Design review: a minibinder against Paraburkholderia ferritin

This site on Paraburkholderia ferritin mixes aliphatic and aromatic side chains with polar and charged ones, across helices and the loops between them. A binder has to cover the greasy surface without stranding polar groups away from water and hydrogen-bond partners.

The target sequence, possibly one domain of the protein: MGTYASYKTDLLHIETIVTALERLTSKGDSMACTSLVNEPCYWRRRIETILSHRELSKGERDHADILLKRLSKLLKMP

The starting 70-residue minibinder: SSLERYIEKLAKAVDGKELSLGIPKNASPEQIEEVKKIAERVAKKLGKSPPTESAHPADEKYVEFIIPAN

The predicted pose of the binder on its target:
Amino acid sequence: MGTYASYKTDLLHIETIVTALERLTSKGDSMACTSLVNEPCYWRRRIETILSHRELSKGERDHADILLKRLSKLLKMP
Amino acid sequence: SSLERYIEKLAKAVDGKELSLGIPKNASPEQIEEVKKIAERVAKKLGKSPPTESAHPADEKYVEFIIPAN
């Protein structure tokens, strides 16, 4: 539903989580040990859902693309 | 448990903001309950309100528990 400021808020929330995941990964905690909860594929799907909205601004789209790249690096996703 | 330590670290890393915990629906009921109980303990440790289960998960293949913002 969020067709205005809510996408921006959603992306900021997701960015907070991605940053936290990057920190935990750098400490040697395997993402495989966390495959049960908040796996990076879960967050990738959430970002892709946001990207499917046609009313997404260029700035919001660019932010979502950056987050997808950061998630790919965490998982070595294609 | 390493899962509880992970969730606690994640909850601290979001610095008082809302934390969504997504668990695949194909996990066993015991695993889902374990995550729920861990989220409750972590919320209590951090002085937050009890977690809630999202009625509208962002992805239908997941169950979501929400540890609320401060």

All structures and outcomes here are computed from a structural model, so they are plausible predictions that no measurement has confirmed. Every swap is made in the binder, on the best design so far, called the working design, and is judged against it.

1. V14I and A58D alter a first-helix valine that rests on target Thr16 and a loop alanine that touches target Arg46. Predicted binding is unchanged, and neither swap is kept. Ile14 still meets Thr16, while Asp58 touches target Thr49 and forms no salt bridge with Arg46.

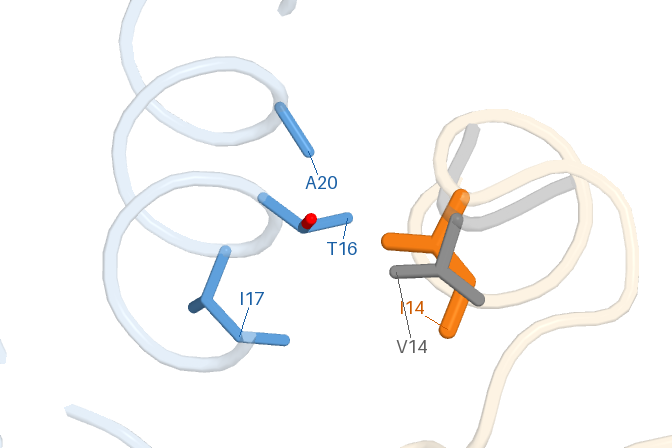
V14I beside target Thr16, Ile17 and Ala20, with the old side chain in gray, the new one in orange and target residues in blue. Only one of the repeated predictions is pictured each time, with dashes for its possible hydrogen bonds; the text follows the consensus of the predictions, so the two can differ.

2. S20K replaces a first-strand serine joined to target Asn38 by a backbone hydrogen bond. The design scores level with the working design and is set aside. The bond survives, and Lys20 brings its positive charge near target Arg46 at no evident net cost.

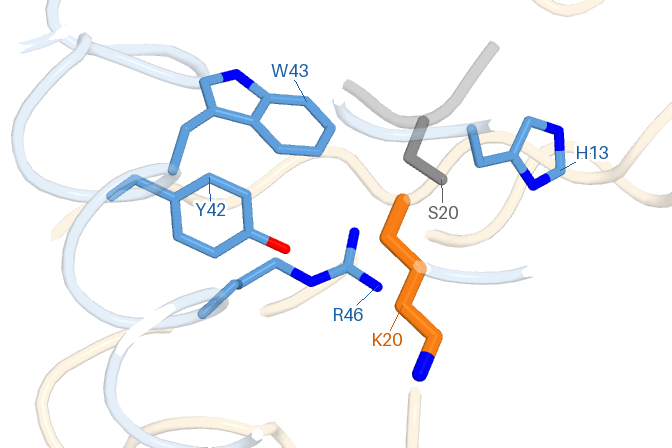
S20K with target His13, Tyr42, Trp43 and Arg46.

3. A13P changes a first-helix alanine lying against target Ala20. It ranks worse and is dropped. The model cannot place this binder reliably, but proline lacks the amide hydrogen that a helix uses and probably distorts this one.

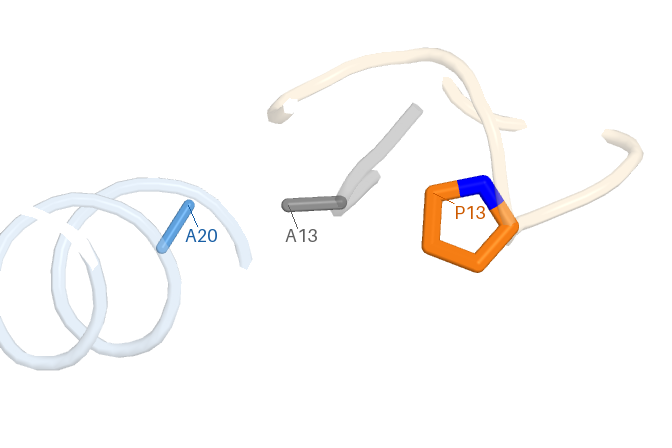
A13P, overlaid on the working design's pose, beside target Ala20.

4. I23T puts threonine where a first-strand isoleucine touches target Leu36. The ranking holds steady, and the working design stays. Thr23 still reaches Leu36, suggesting that a smaller branched side chain suffices.

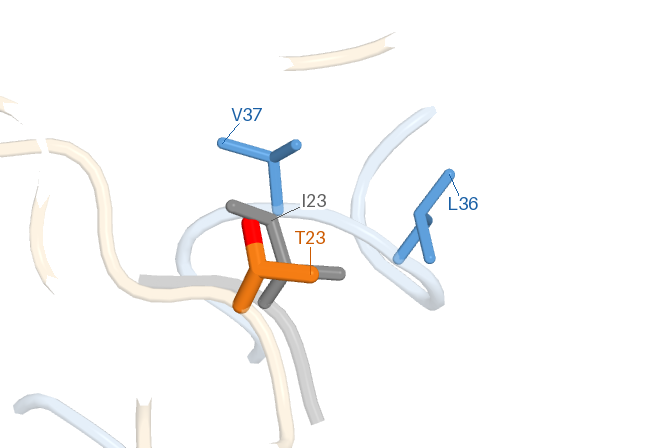
I23T near target Leu36 and Val37.

5. A58M lengthens the loop residue that meets target Arg46. Predicted binding is unchanged, so the alanine remains. Met58 touches the same arginine, and its extra length finds no new partner.

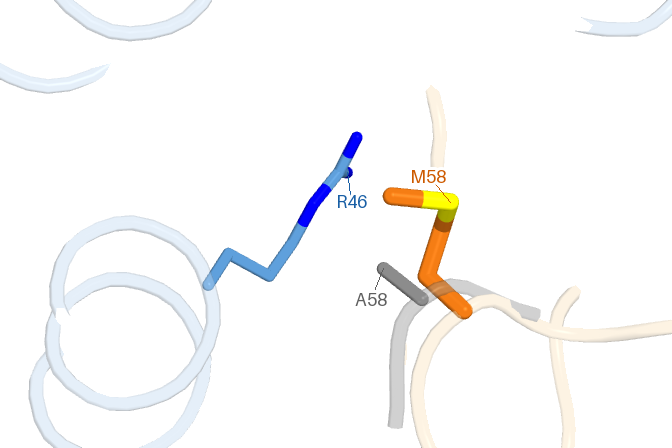
A58M next to target Arg46.

6. L21N and K61W replace a first-strand leucine lying on target Val37 and a loop lysine near the like-charged target Arg45. The design scores far below the working design and is discarded, with no dependable pose. Losing a nonpolar partner for Val37 is a plausible cause, though the bulky tryptophan could also be responsible.

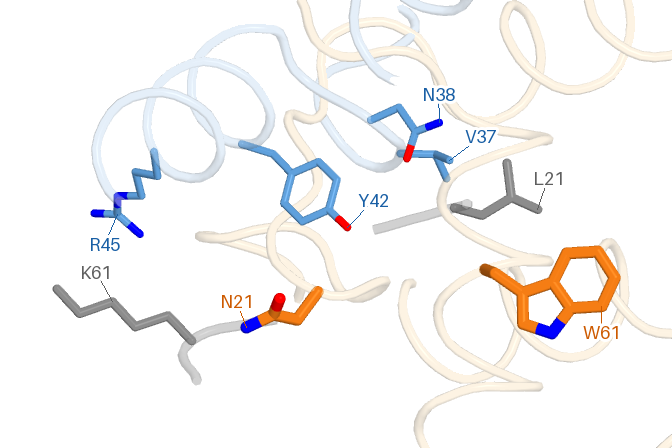
L21N and K61W, overlaid on the working design's pose, with target Val37, Asn38, Tyr42 and Arg45.

7. A13Q gives the helix position facing target Ala20 a long polar side chain. It ranks about the same and is not adopted. Gln13 keeps that contact and hydrogen-bonds to target Arg23, while binder Tyr6 gains a bond to the backbone of target Val37. The new bonds may only repay the cost of displacing water.

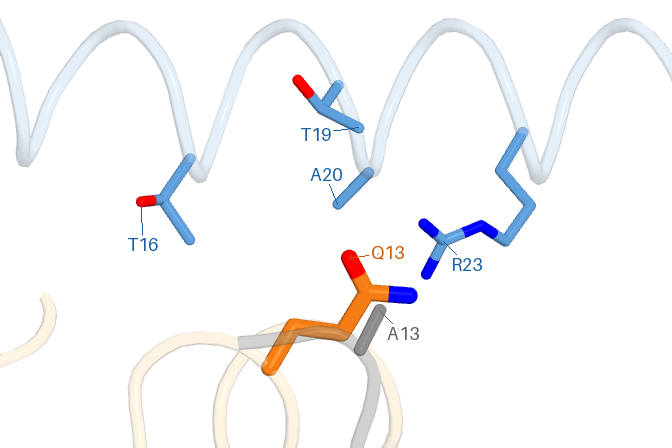
A13Q among target Thr16, Thr19, Ala20 and Arg23.

8. L3M changes a first-helix leucine that touches target Val37. By the model, binding is about as likely as before, and the leucine stays. Met3 reaches target Leu36 as well as Val37, but its flexibility may offset the broader contact.

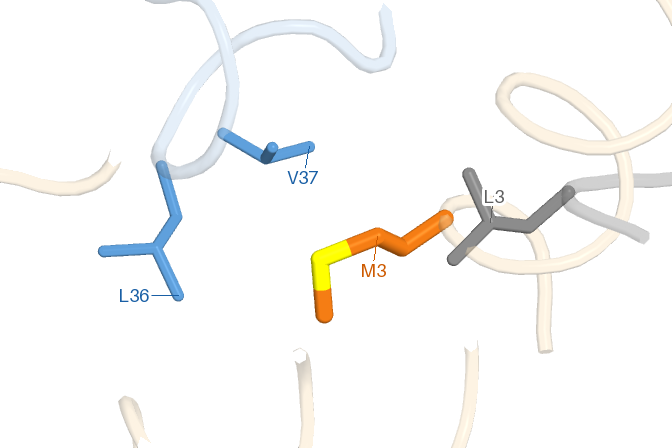
L3M beside target Leu36 and Val37.

9. L3F places an aromatic ring at the same position over target Val37. This too scores level and is left behind. Phe3 still meets Val37, so the position appears to accept nonpolar side chains of several shapes.

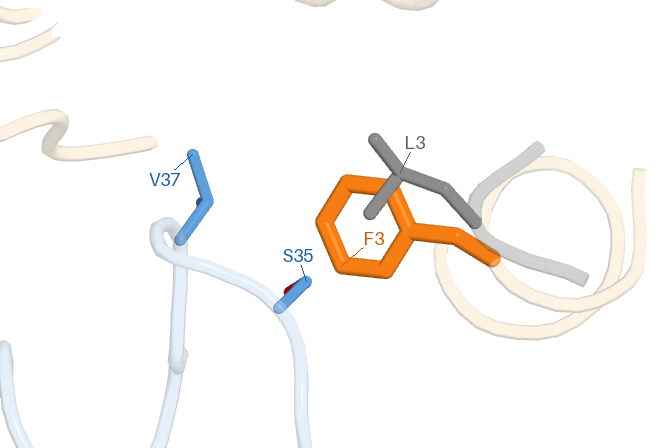
L3F near target Ser35 and Val37, with the old binder overlaid on the new pose.

10. L10I and I23L alter a first-helix leucine that grazes target Ala20, Leu21, Leu24 and Asn38, and the isoleucine on target Leu36. Predicted binding is unchanged, and neither is retained. Ile10 grazes the same residues except Asn38, and Leu23 holds Leu36, as might be expected when size and nonpolar character are preserved.

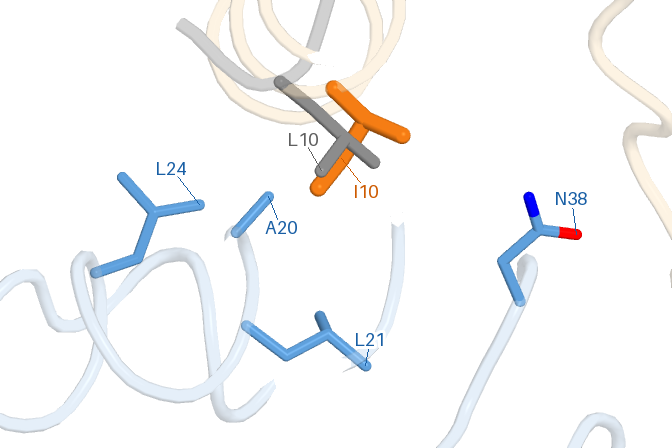
L10I facing target Ala20, Leu21, Leu24 and Asn38.

11. L10E puts an acid in place of the leucine that lightly touches target Ala20, Leu21, Leu24 and Asn38. It underperforms in silico and is dropped. No reliable pose emerges, but burying a charge against this mostly nonpolar patch is probably costly.

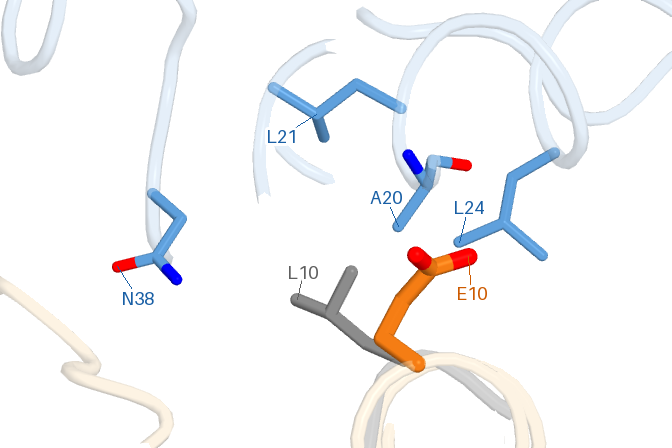
L10E, overlaid on the working design's pose, with target Ala20, Leu21, Leu24 and Asn38.

12. A55N and H56L change two loop residues with no consistent target contact. The design scores above the working design and replaces it. Neither new residue settles on the target, and binder Ala58 loses its contact with target Arg46. The contacts do not explain the gain, and neither swap can be credited alone.

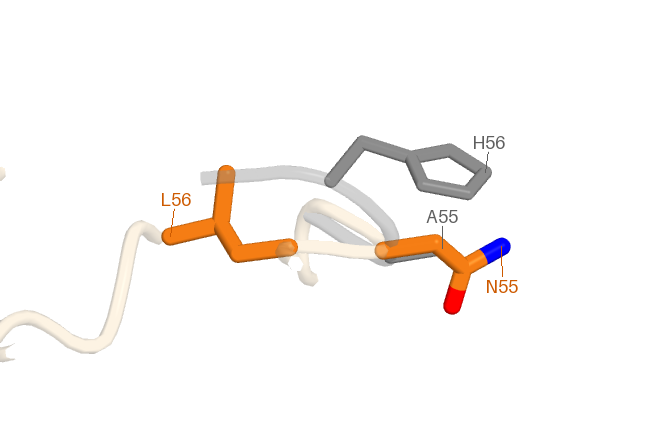
A55N and H56L, with no target residue close enough to draw.

13. G22M adds a side chain to a first-strand glycine whose backbone hydrogen-bonds with target Asn38. Predicted binding is greatly improved, and this becomes the working design. Met22 keeps those bonds and lies against target Tyr42 and Trp43. Its flexible, polarizable thioether suits aromatic rings and likely covers surface that glycine leaves bare. Elsewhere, binder Leu3 picks up target Cys33 and Leu36, and binder Tyr6 bonds to the backbone of target Val37. The gain comes even though binder Glu64 loses a hydrogen bond to target Tyr42 and a salt bridge with target Arg46.

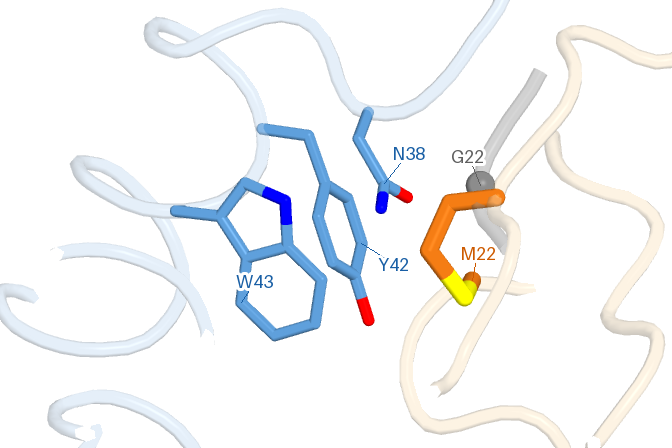
G22M with target Asn38, Tyr42 and Trp43.

14. Y6E, A13T, V14A and M22T arrive together. Binder Tyr6 touches target Leu24, Cys33, Thr34 and Val37; Ala13 meets target Ala20 and Arg23; Val14 rests on target Thr16; and Met22 engages target Asn38, Tyr42 and Trp43. The design ranks worse and is not kept. The binder shifts, leaving Glu6 on target Trp43 and near the like-charged Glu39, Thr13 on target Leu36, Ala14 on target Leu24, and position 22 bonded to target Thr16. Removing the large tyrosine and methionine may unseat the pose, but no single swap is isolated.

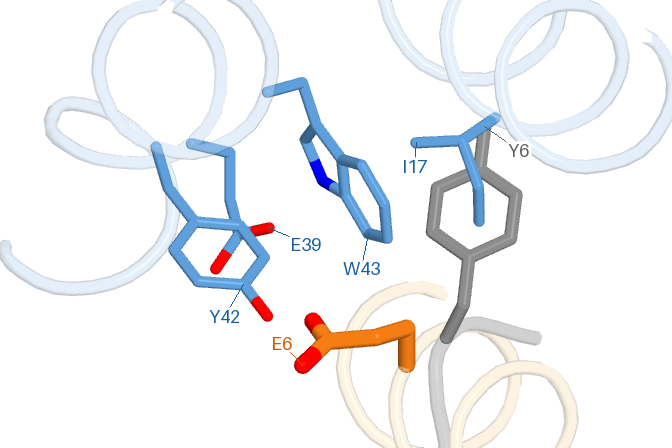
Y6E with target Ile17, Glu39, Tyr42 and Trp43, the old binder overlaid on the new pose.

15. K9M and L19F replace a first-helix lysine that lies on target Leu24 and forms a salt bridge with target Asp29, and a strand leucine that brushes target Ile17 and Asn38. By the model this design is less likely to bind, so both are dropped. Met9 keeps only Leu24, and Phe19 settles on Ile17. Binder Tyr6 trades target Cys33 for Met31, Ala32 and Ser35, while binder Leu3 leaves target Cys33 and Leu36. The missing salt bridge is a likely contributor, although the phenylalanine may share the blame.

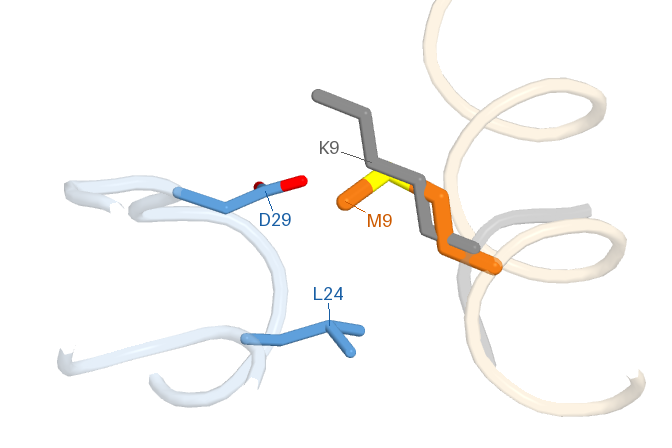
K9M beside target Leu24 and Asp29.

16. E18L, I23V, E53V and V63M change a loop glutamate that grazes target His13 and Thr16, the isoleucine on target Leu36, and two residues without lasting target contact. The design outperforms the working design in silico, and all four swaps carry forward. Leu18 only brushes Thr16, Val23 only brushes target Leu36 and Val37, and Val53 and Met63 find no steady partner. Binder Pro24 and Val35 gain contact with target Leu36, so repacking there may help, though the credit cannot be divided among the swaps.

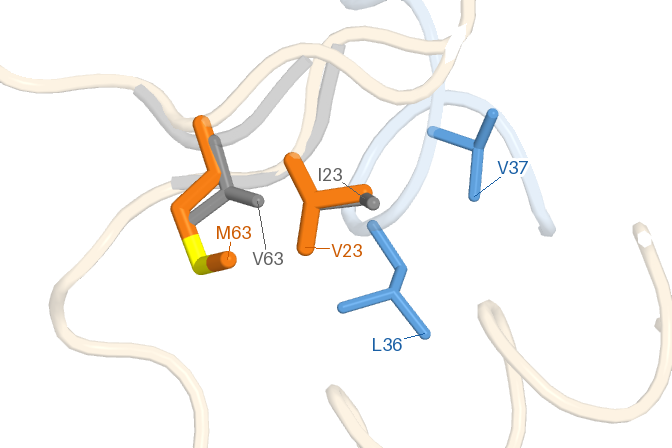
I23V and V63M with target Leu36 and Val37.

17. L10T shortens the helix leucine that now sits against target Ala20 and Leu24. Predicted binding is sharply reduced, and the leucine stays. Thr10 scarcely reaches either residue. Binder Leu3 slides from target Cys33 and Leu36 to Val37, binder Val23 gains Leu36, and binder Tyr6 loses its bond to the target backbone. Together with the isoleucine and glutamate results, this suggests that position 10 needs nonpolar bulk.

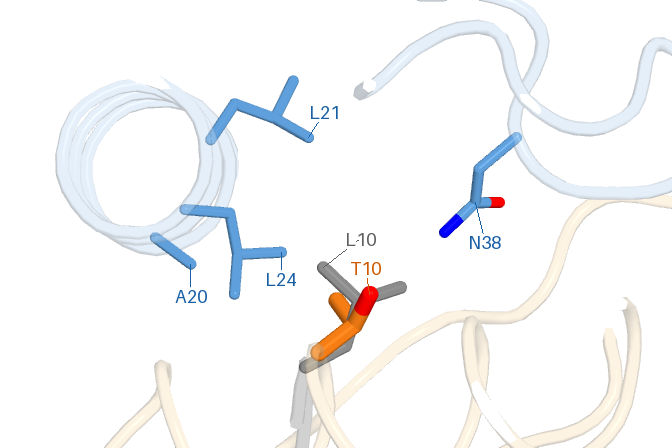
L10T facing target Ala20, Leu21, Leu24 and Asn38.

Design 16 is the best overall, carrying E18L, G22M, I23V, E53V, A55N, H56L and V63M. It ranks far better than the start, and its interface is predicted with confidence.

Its sequence: SSLERYIEKLAKAVDGKLLSLMVPKNASPEQIEEVKKIAERVAKKLGKSPPTVSNLPADEKYMEFIIPAN

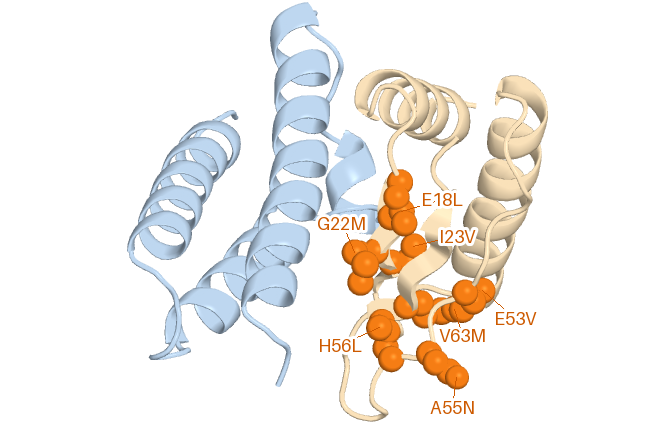
The final complex, with the target in pale blue, the binder in pale orange and side chains that differ from the start as orange spheres.

Against this target, the predictions favor a binder strand that hydrogen-bonds to target Asn38 from positions 20 and 22 and covers the surrounding nonpolar surface. Methionine at 22, against target Tyr42 and Trp43, gives the clearest single gain. Binder Leu21, Pro24, Gln31 and Val35 cover target Leu36 and Val37, while binder Tyr62, never varied, bonds to target Glu39 and touches Tyr42.

On the binder's first helix, they favor a leucine-sized nonpolar residue at 10, facing target Ala20 and Leu24. Binder Tyr6, bonded to the backbone of target Val37, and binder Lys9, paired with target Asp29, look worth keeping, although they, like binder Leu21, are changed only in combination. Binder positions 3, 23 and 58 are more forgiving. The predictions argue against proline at 13 and charged or small polar residues at 10, and less firmly against polar replacements at 21 and 22.